An antibody Fv against a bacterial acyl carrier protein

The starting design was an antibody Fv set against an acyl carrier protein from Pseudomonadota, where it sat over the end of a helix and the loop that follows. All structures and outcomes were computed rather than measured, each effect coming from a comparison of predicted interfaces.

Target sequence: MSTFMKSLVNRLSFAEKKQEPVEITEASIKLWLVQRMAKQLKIDPADVETDRSFDSYGLDSIVAVQVAGDLEKFLEQRLSPALLFEHRSIDELTRYLASELVTSEA

Starting design: VH: QITLKESGPTLVKPTQTLTLTCTFSGFSLSTEGIGVSWIRQPPGKALEWLASIRRNGRKFYNPSLKSRLTVTKDTSKNQVVLTMTNMDPVDTATYYCARANIWEFDYWGQGTLVTVSS VL: DIQMTQSPSSLSTSVGDRVTITCRASQDIIYRLAWYQQKPGKAPKLLIYDASTLQSGVASRFSGSGSGTDFTFTISSLQPEDVATYFCQQALKTPATFGQGTKLEIK

Here is the predicted structure of the unmutated complex.
């Protein structure tokens, strides 16, 4: 996990403990997806390959819908039910969501 | 059984600040994606969404009214409070609080009519 | 902001008739469309969400369809208790926005 990702994890944890709103950015979306996949696969987040397809991790359609539903709750935004079929890796999905939902500059 | 109820003044003078309290039961603001929203309806007109608050304190405001609105919560009392500044006769409406499942409003309070008049 | 336009503004029809109300969004809302019923002096009641999913406890004569920008609400056989104003709402993003409503009356 990069130094930038470690910094972001600390900021998200700090915000949650102080009950501050979590800022929705490309980085926080990617981190959420990495953590959610790590939880699903029961592996260390550092071992999640963000360019690997959801199919190759063995995510079936039921799990993909569950992940999309959890993501809607994190984003407080409704999403396409086909989201993980249309954007097949963490990297692809993060780029798409950042372009559609986030207005902050990279 | 999920219920919500609005309370506060029914008559407000122009320029005054309106404070409304939503007291709810049968659910808590402990679930991500579940919130309480404020929605108003001027007599004979369309509903207008005002604001929402979530369990982690995330707040959402209608951009057209954002400078006049504040939404807060007291989780221990199952209450959400709306404050709206600089009231004007055009703000006369029935004010509802509702449980939000993200942006669908599945349970509503009975509403309270707020009249803004000199 | 996403604008919601309903048609017709009012409708007068007979018990047992099929009622159809349409709703158009100014932008693609996929299927994130809710329908509400509001009786005079009462709070709105959610009938349908996600364009076609019936809320728990809602009578099966109510239905919805559509996607994208064009949506339809149907009462298959009008009952006396269905006299109300009906309105659509896009639930895709903030600000949540509502149609102006369709007042349904019985002849």
């Amino acid at each position: 996990m990069s130094t930038f990702m470690k910094s972001l994890v600390n900021r998200l944890s700090f915000a949650e403990k102080k009950q501050e709103p979590v800022e929705i950015t490309e980085a926080s979306i990617k981190l959420w997806l990495v953590q959610r996949m790590a939880k699903q696969l029961k592996i260390d987040p550092a071992d999640v390959e963000t360019d690997r397809s959801f199919d190759s991790y063995g995510l079936d359609s039921i799990v993909a819908v569950q992940v999309a539903g959890d993501l809607e709750k994190f984003l407080e935004q409704r999403l396409s039910p086909a989201l993980l079929f249309e954007h097949r890796s963490i990297d692809e999905l993060t780029r798409y969501l950042a372009s559609e939902l986030v207005t902050s500059e990279a | 059984q999920i219920t919500l109820k609005e309370s506060g003044p029914t008559l407000v003078k122009p320029t005054q600040t309106l404070t409304l309290t939503c007291t709810f039961s049968g659910f808590s603001l402990s679930t991500e994606g579940i919130g309480v929203s404020w929605i108003r309806q001027p007599p004979g007109k369309a509903l207008e969404w005002l604001a929402s608050i979530r369990r982690n304190g995330r707040k959402f405001y209608n951009p057209s009214l954002k400078s006049r609105l504040t939404v807060t919560k007291d989780t221990s009392k199952n209450q959400v409070v709306l404050t709206m500044t600089n009231m004007d006769p055009v703000d006369t409406a029935t004010y509802y609080c509702a449980r939000a499942n993200i942006w669908e409003f599945d349970y509503w309070g009975q509403g309270t009519l707020v009249t803004v008049s000199s | 902001d996403i604008q919601m336009t309903q048609s017709p503004s009012s409708l007068s029809t007979s018990v047992g008739d099929r009622v159809t109300i349409t709703c158009r969004a100014s932008q693609d809302i996929i299927y994130r469309l809710a329908w509400y019923q509001q009786k005079p002096g009462k709070a709105p009641k959610l009938l349908i969400y996600d364009a076609s999913t019936l809320q728990s406890g809602v009578a099966s004569r109510f239905s919805g369809s559509g996607s994208g920008t064009d949506f339809t609400f149907t009462i298959s056989s009008l009952q006396p208790e269905d006299v109300a104003t009906y309105f659509c709402q896009q639930a895709l993003k903030t600000p949540a926005t509502f149609g102006q409503g369709t007042k349904l009356e019985i002849k």

Residues are numbered sequentially along each chain, not by an antibody convention. At the end of the target helix, heavy-chain E32 rested against K73, and light-chain R32 formed a salt bridge with E72. In the target loop, E76 paired with heavy-chain R54, and P81 lay against light-chain Y31. CDR-H3 gathered around target R78, with a backbone hydrogen bond from heavy-chain N101, nonpolar contact from heavy-chain I102 and a salt bridge from heavy-chain E104. Each step applied script-chosen swaps to the best design so far, called the current lead.

The first step, heavy-chain I102E in CDR-H3, gave a predicted loss. The isoleucine had lain against target E72 and R78, and with glutamate there the complex could not be placed reliably. Although an acid might have paired with the arginine, it probably cost nonpolar contact and brought negative charge too near target E72.

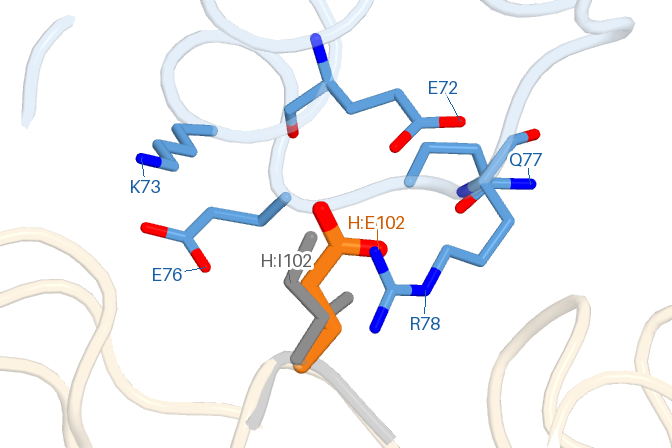
Heavy-chain I102E is laid onto the earlier design's pose beside target E72, E76 and R78, with the old side chain gray, the new one orange and target residues blue. Throughout, dashed lines are the polar contacts of just the one model drawn; some don't hold up in repeat predictions, and the text doesn't count them.

Light-chain K93F, in CDR-L3, also brought a predicted loss. The lysine had made no consistent contact with the target, yet the phenylalanine variant had no dependable binding position. The contacts did not explain this result.

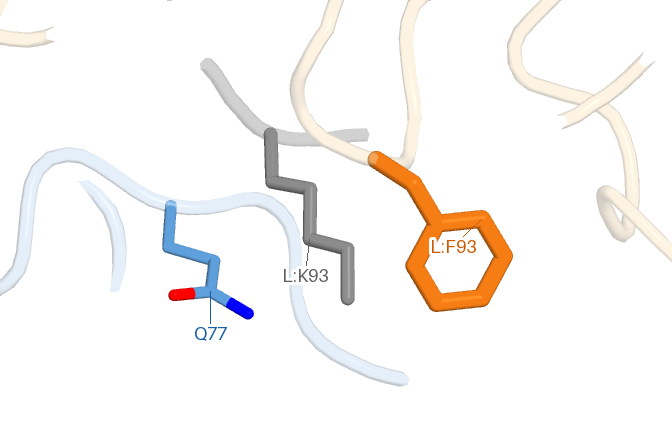
Light-chain K93F is shown with target Q77.

A predicted loss followed heavy-chain F60I in CDR-H2. The phenylalanine had only grazed target E76, but its replacement left the docking uncertain. The flat ring may have supported the surrounding binding surface in a way that a smaller, branched side chain could not.

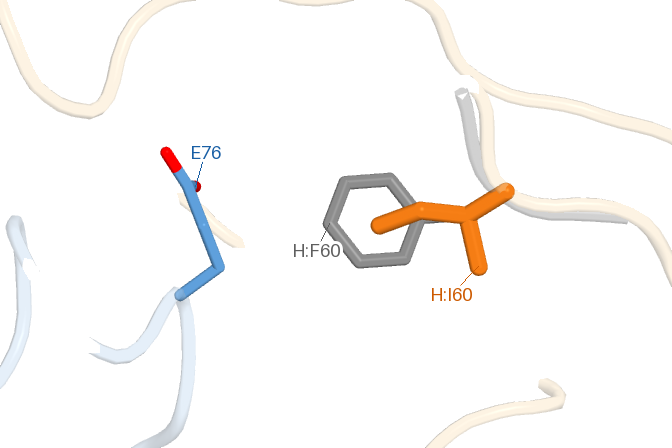
Heavy-chain F60I is overlaid on the earlier pose near target E76.

Heavy-chain N101D, in CDR-H3, left the prediction essentially unchanged. Aspartate kept the backbone hydrogen bond to target R78, as suits a residue so similar in shape to asparagine, although the pose shifted. Adding negative charge near that arginine brought no evident benefit, and the starting design remained the current lead.

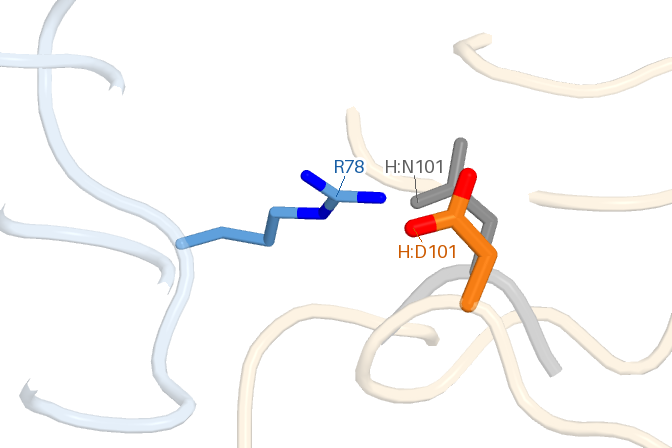
Heavy-chain N101D appears beside target R78.

The next step, light-chain K93Y, produced a predicted loss. As with phenylalanine, replacing a lysine that had no lasting target contact left the Fv without a well-defined placement. Both results suggested that this CDR-L3 position tolerated aromatic rings poorly, for reasons the contacts did not reveal.

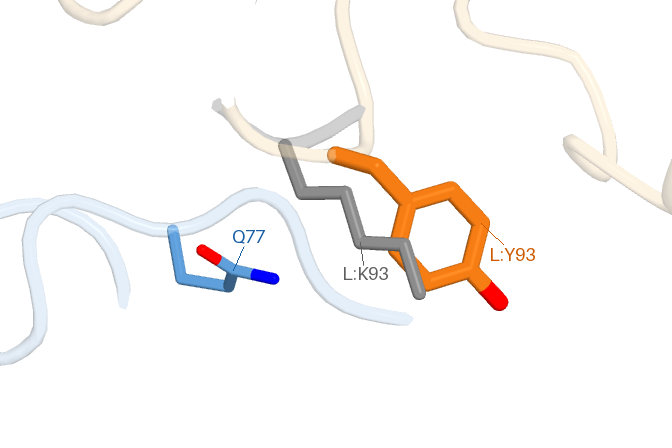
Light-chain K93Y is superimposed on the earlier pose with target Q77.

Heavy-chain E32D + light-chain R32L, in CDR-H1 and CDR-L1, together led to a predicted loss. The glutamate had leaned on target K73. The arginine had bridged to target E72, hydrogen-bonded to the backbone of target L79 and lain against target R78 despite their like charges. No reliable pose emerged for the variant. Leucine could supply neither the salt bridge nor the side-chain hydrogen bond, a plausible cause, but the shortened acid may also have contributed.

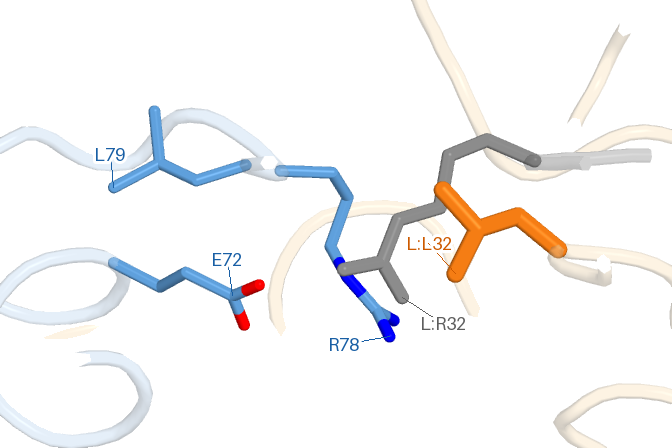
Light-chain R32L is shown among target E72, R78 and L79.

Heavy-chain R54F, in CDR-H2, yielded a predicted gain. Arginine had both lain against target E76 and formed a salt bridge with it, whereas phenylalanine kept only the close packing. A glutamate has methylene groups as well as a charged tip, and this position was perhaps better placed to cover them with a ring than to pair with the charge. The variant became the current lead.

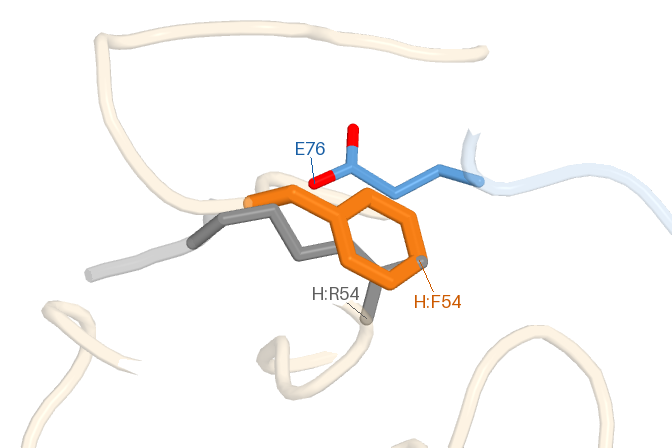
Heavy-chain R54F is drawn next to target E76.

On that background, heavy-chain G57D + light-chain L92Q gave a further predicted gain. Neither glycine nor aspartate at the CDR-H2 position held a steady contact with the target. In CDR-L3, leucine had brushed target R78, and glutamine brushed both R78 and L79. The clearer changes came elsewhere, as target E76 acquired a backbone hydrogen bond from heavy-chain G33 and a salt bridge from heavy-chain R55. The pair may have settled the loops around that glutamate, though neither swap could be credited alone. Both were carried forward.

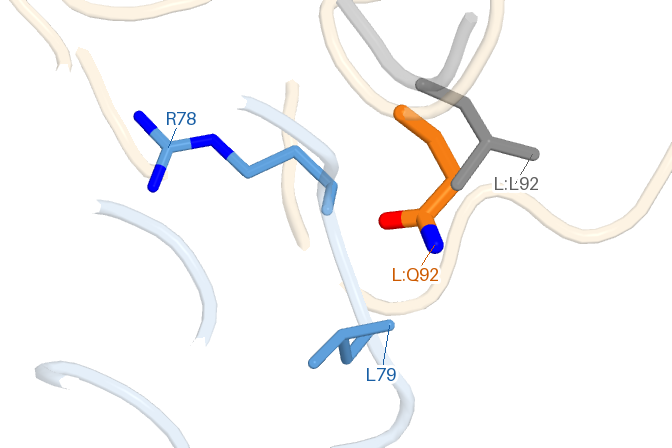
Light-chain L92Q is shown with target R78 and L79.

Light-chain T94V, in CDR-L3, resulted in a predicted loss. Threonine had no persistent target contact, and valine made only a glancing one with target Q77, so the contacts offered little explanation. Because the side chains are nearly the same size, the hydroxyl may have mattered within the antibody.

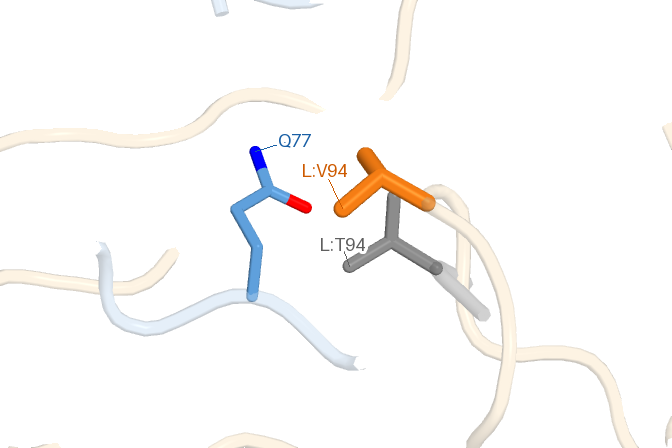
Light-chain T94V appears near target Q77.

With heavy-chain F54W came a large predicted loss. Tryptophan still lay against target E76, but that glutamate lost its hydrogen bond from heavy-chain G33 and its salt bridge with heavy-chain R55. The bulkier ring probably pushed these partners out of register. Of the residues tried here, phenylalanine seemed best able to cover the glutamate while leaving room for its polar partners.

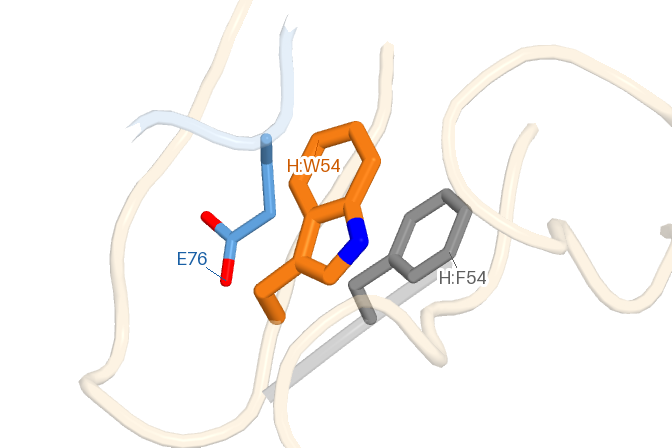
Heavy-chain F54W is shown against target E76.

The CDR-L1 swap light-chain I30R registered a predicted loss. Isoleucine had rested on target P81, and arginine kept that contact while adding a hydrogen bond to the backbone of target L79. The contacts alone therefore did not account for the outcome. One possible cost was placing a flexible, positive side chain in a region that already held light-chain R32 and target R78.

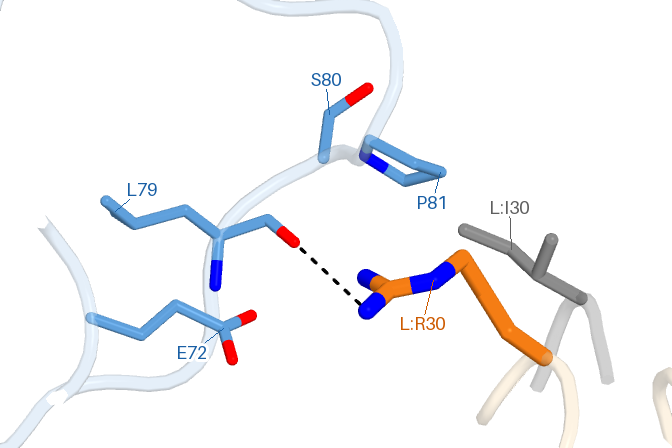
Light-chain I30R is drawn with target E72, L79, S80 and P81.

Heavy-chain R55W, in CDR-H2, caused a large predicted loss. In the current lead, this arginine hydrogen-bonded to the backbone of target F74 and paired with target E76. The tryptophan variant could not be docked with confidence. Arginine suits the end of a helix, where backbone carbonyls are exposed, and a neutral indole presumably could not serve both that backbone and the nearby acid.

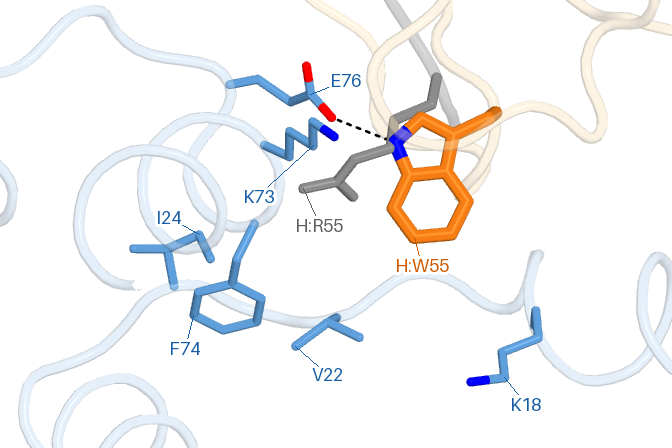
Heavy-chain R55W is shown near target V22, K73, F74 and E76.

Heavy-chain N56D + heavy-chain N101D amounted to a predicted loss. In CDR-H2, N56 had touched target V22, whereas D56 sat close to the like charge of target E76, which lost its bonds to heavy-chain G33 and R55. In CDR-H3, D101 preserved the backbone hydrogen bond to target R78. Repulsion from heavy-chain D56 was the likelier cause, since N101D alone had been neutral, but that test had used the starting design and did not settle the matter.

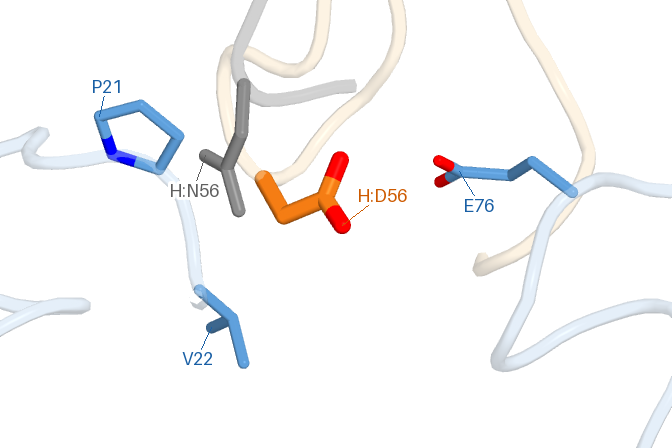
Heavy-chain N56D appears with target P21, V22 and E76.

A large predicted loss accompanied heavy-chain R55S + heavy-chain R58K. Both CDR-H2 arginines had formed salt bridges with target E76. R55 had also bonded to the backbone of target F74, while R58 had bonded to that of target L75 and lain against target I24. Without them the pose was uncertain. Serine lacks arginine's reach and charge, and lysine keeps the charge without the flat array of hydrogen-bond donors, so either swap or both could have been responsible.

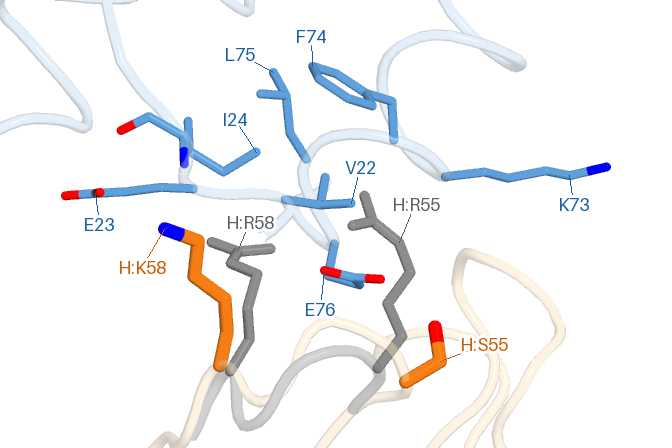
Heavy-chain R55S + heavy-chain R58K are laid onto the earlier pose by target I24, F74, L75 and E76.

For heavy-chain G33K, in CDR-H1, the predicted loss was also large. Glycine had made a backbone-to-backbone hydrogen bond with target K73 and a backbone hydrogen bond to target E76, and the lysine variant found no convincing placement. Such bonds require the main chain to approach closely, which probably left no space for a long side chain, even one opposite in charge to the glutamate.

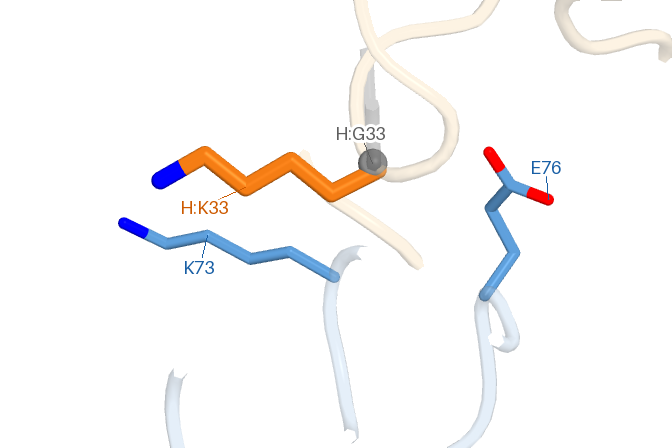
Heavy-chain G33K is overlaid on the earlier pose beside target K73 and E76.

Heavy-chain R55W + light-chain Q92L ended in a large predicted loss. This step removed the arginine that held target F74 and E76 and restored the original leucine where glutamine had lightly touched target R78 and L79. The complex was again poorly defined. R55W alone had done comparable harm, so the reversion offered no rescue and its own effect could not be read.

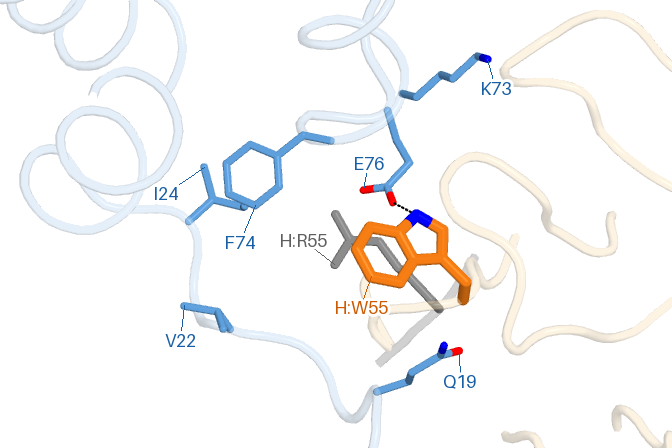
Heavy-chain R55W is drawn among target Q19, V22, F74 and E76.

Heavy-chain N56G, in CDR-H2, delivered a predicted gain. Asparagine had rested against target V22, whereas glycine formed a backbone-to-backbone hydrogen bond with it, and heavy-chain R58 now reached the same valine. Removing the side chain probably let the loop bend or approach closely enough for the main chains to pair. This variant became the current lead.

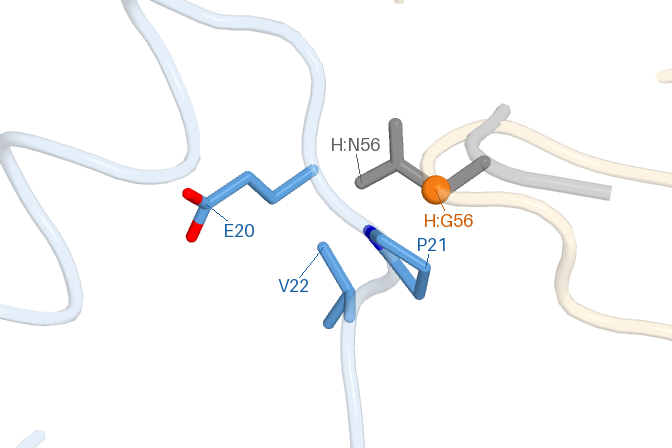
Heavy-chain N56G is shown alongside target E20, P21 and V22.

The best design overall carried heavy-chain R54F + N56G + G57D and light-chain L92Q. It represented a large predicted gain over the start, and its modelled interface was of moderate confidence.

Final design: VH: QITLKESGPTLVKPTQTLTLTCTFSGFSLSTEGIGVSWIRQPPGKALEWLASIFRGDRKFYNPSLKSRLTVTKDTSKNQVVLTMTNMDPVDTATYYCARANIWEFDYWGQGTLVTVSS VL: DIQMTQSPSSLSTSVGDRVTITCRASQDIIYRLAWYQQKPGKAPKLLIYDASTLQSGVASRFSGSGSGTDFTFTISSLQPEDVATYFCQQAQKTPATFGQGTKLEIK

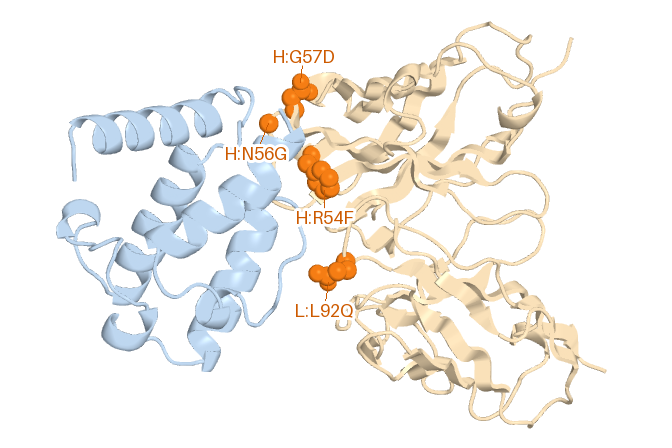
The whole final complex is shown with the target pale blue, the binder pale orange and the side chains that differ from the start as orange spheres.

The predictions favored a binder that surrounded target E76 and gripped the neighboring backbone. That meant phenylalanines at heavy-chain positions 54 and 60 to cover the glutamate, and arginines at heavy-chain 55 and 58 to pair with its charge and bond to the backbone of target F74 and L75. In the final model, heavy-chain R58 also bridged to target E105. Glycine was preferred at heavy-chain 33 and 56, where the antibody's main chain met that of target K73 and V22.

Around target R78, the favored design retained nonpolar heavy-chain I102, a backbone hydrogen bond from heavy-chain N101 and a salt bridge from heavy-chain E104, which was never varied. Light-chain R32 answered the charge of target E72, and nonpolar light-chain I30 suited target P81. Heavy-chain D57 and light-chain Q92 were supported only as a pair. The predictions argued against tryptophan at heavy-chain 54 or 55, a long side chain at heavy-chain 33, and acids at heavy-chain 102 and probably 56. On the light chain they disfavored arginine at 30, aromatic rings at 93 and valine at 94, even though the latter two positions hardly met the target.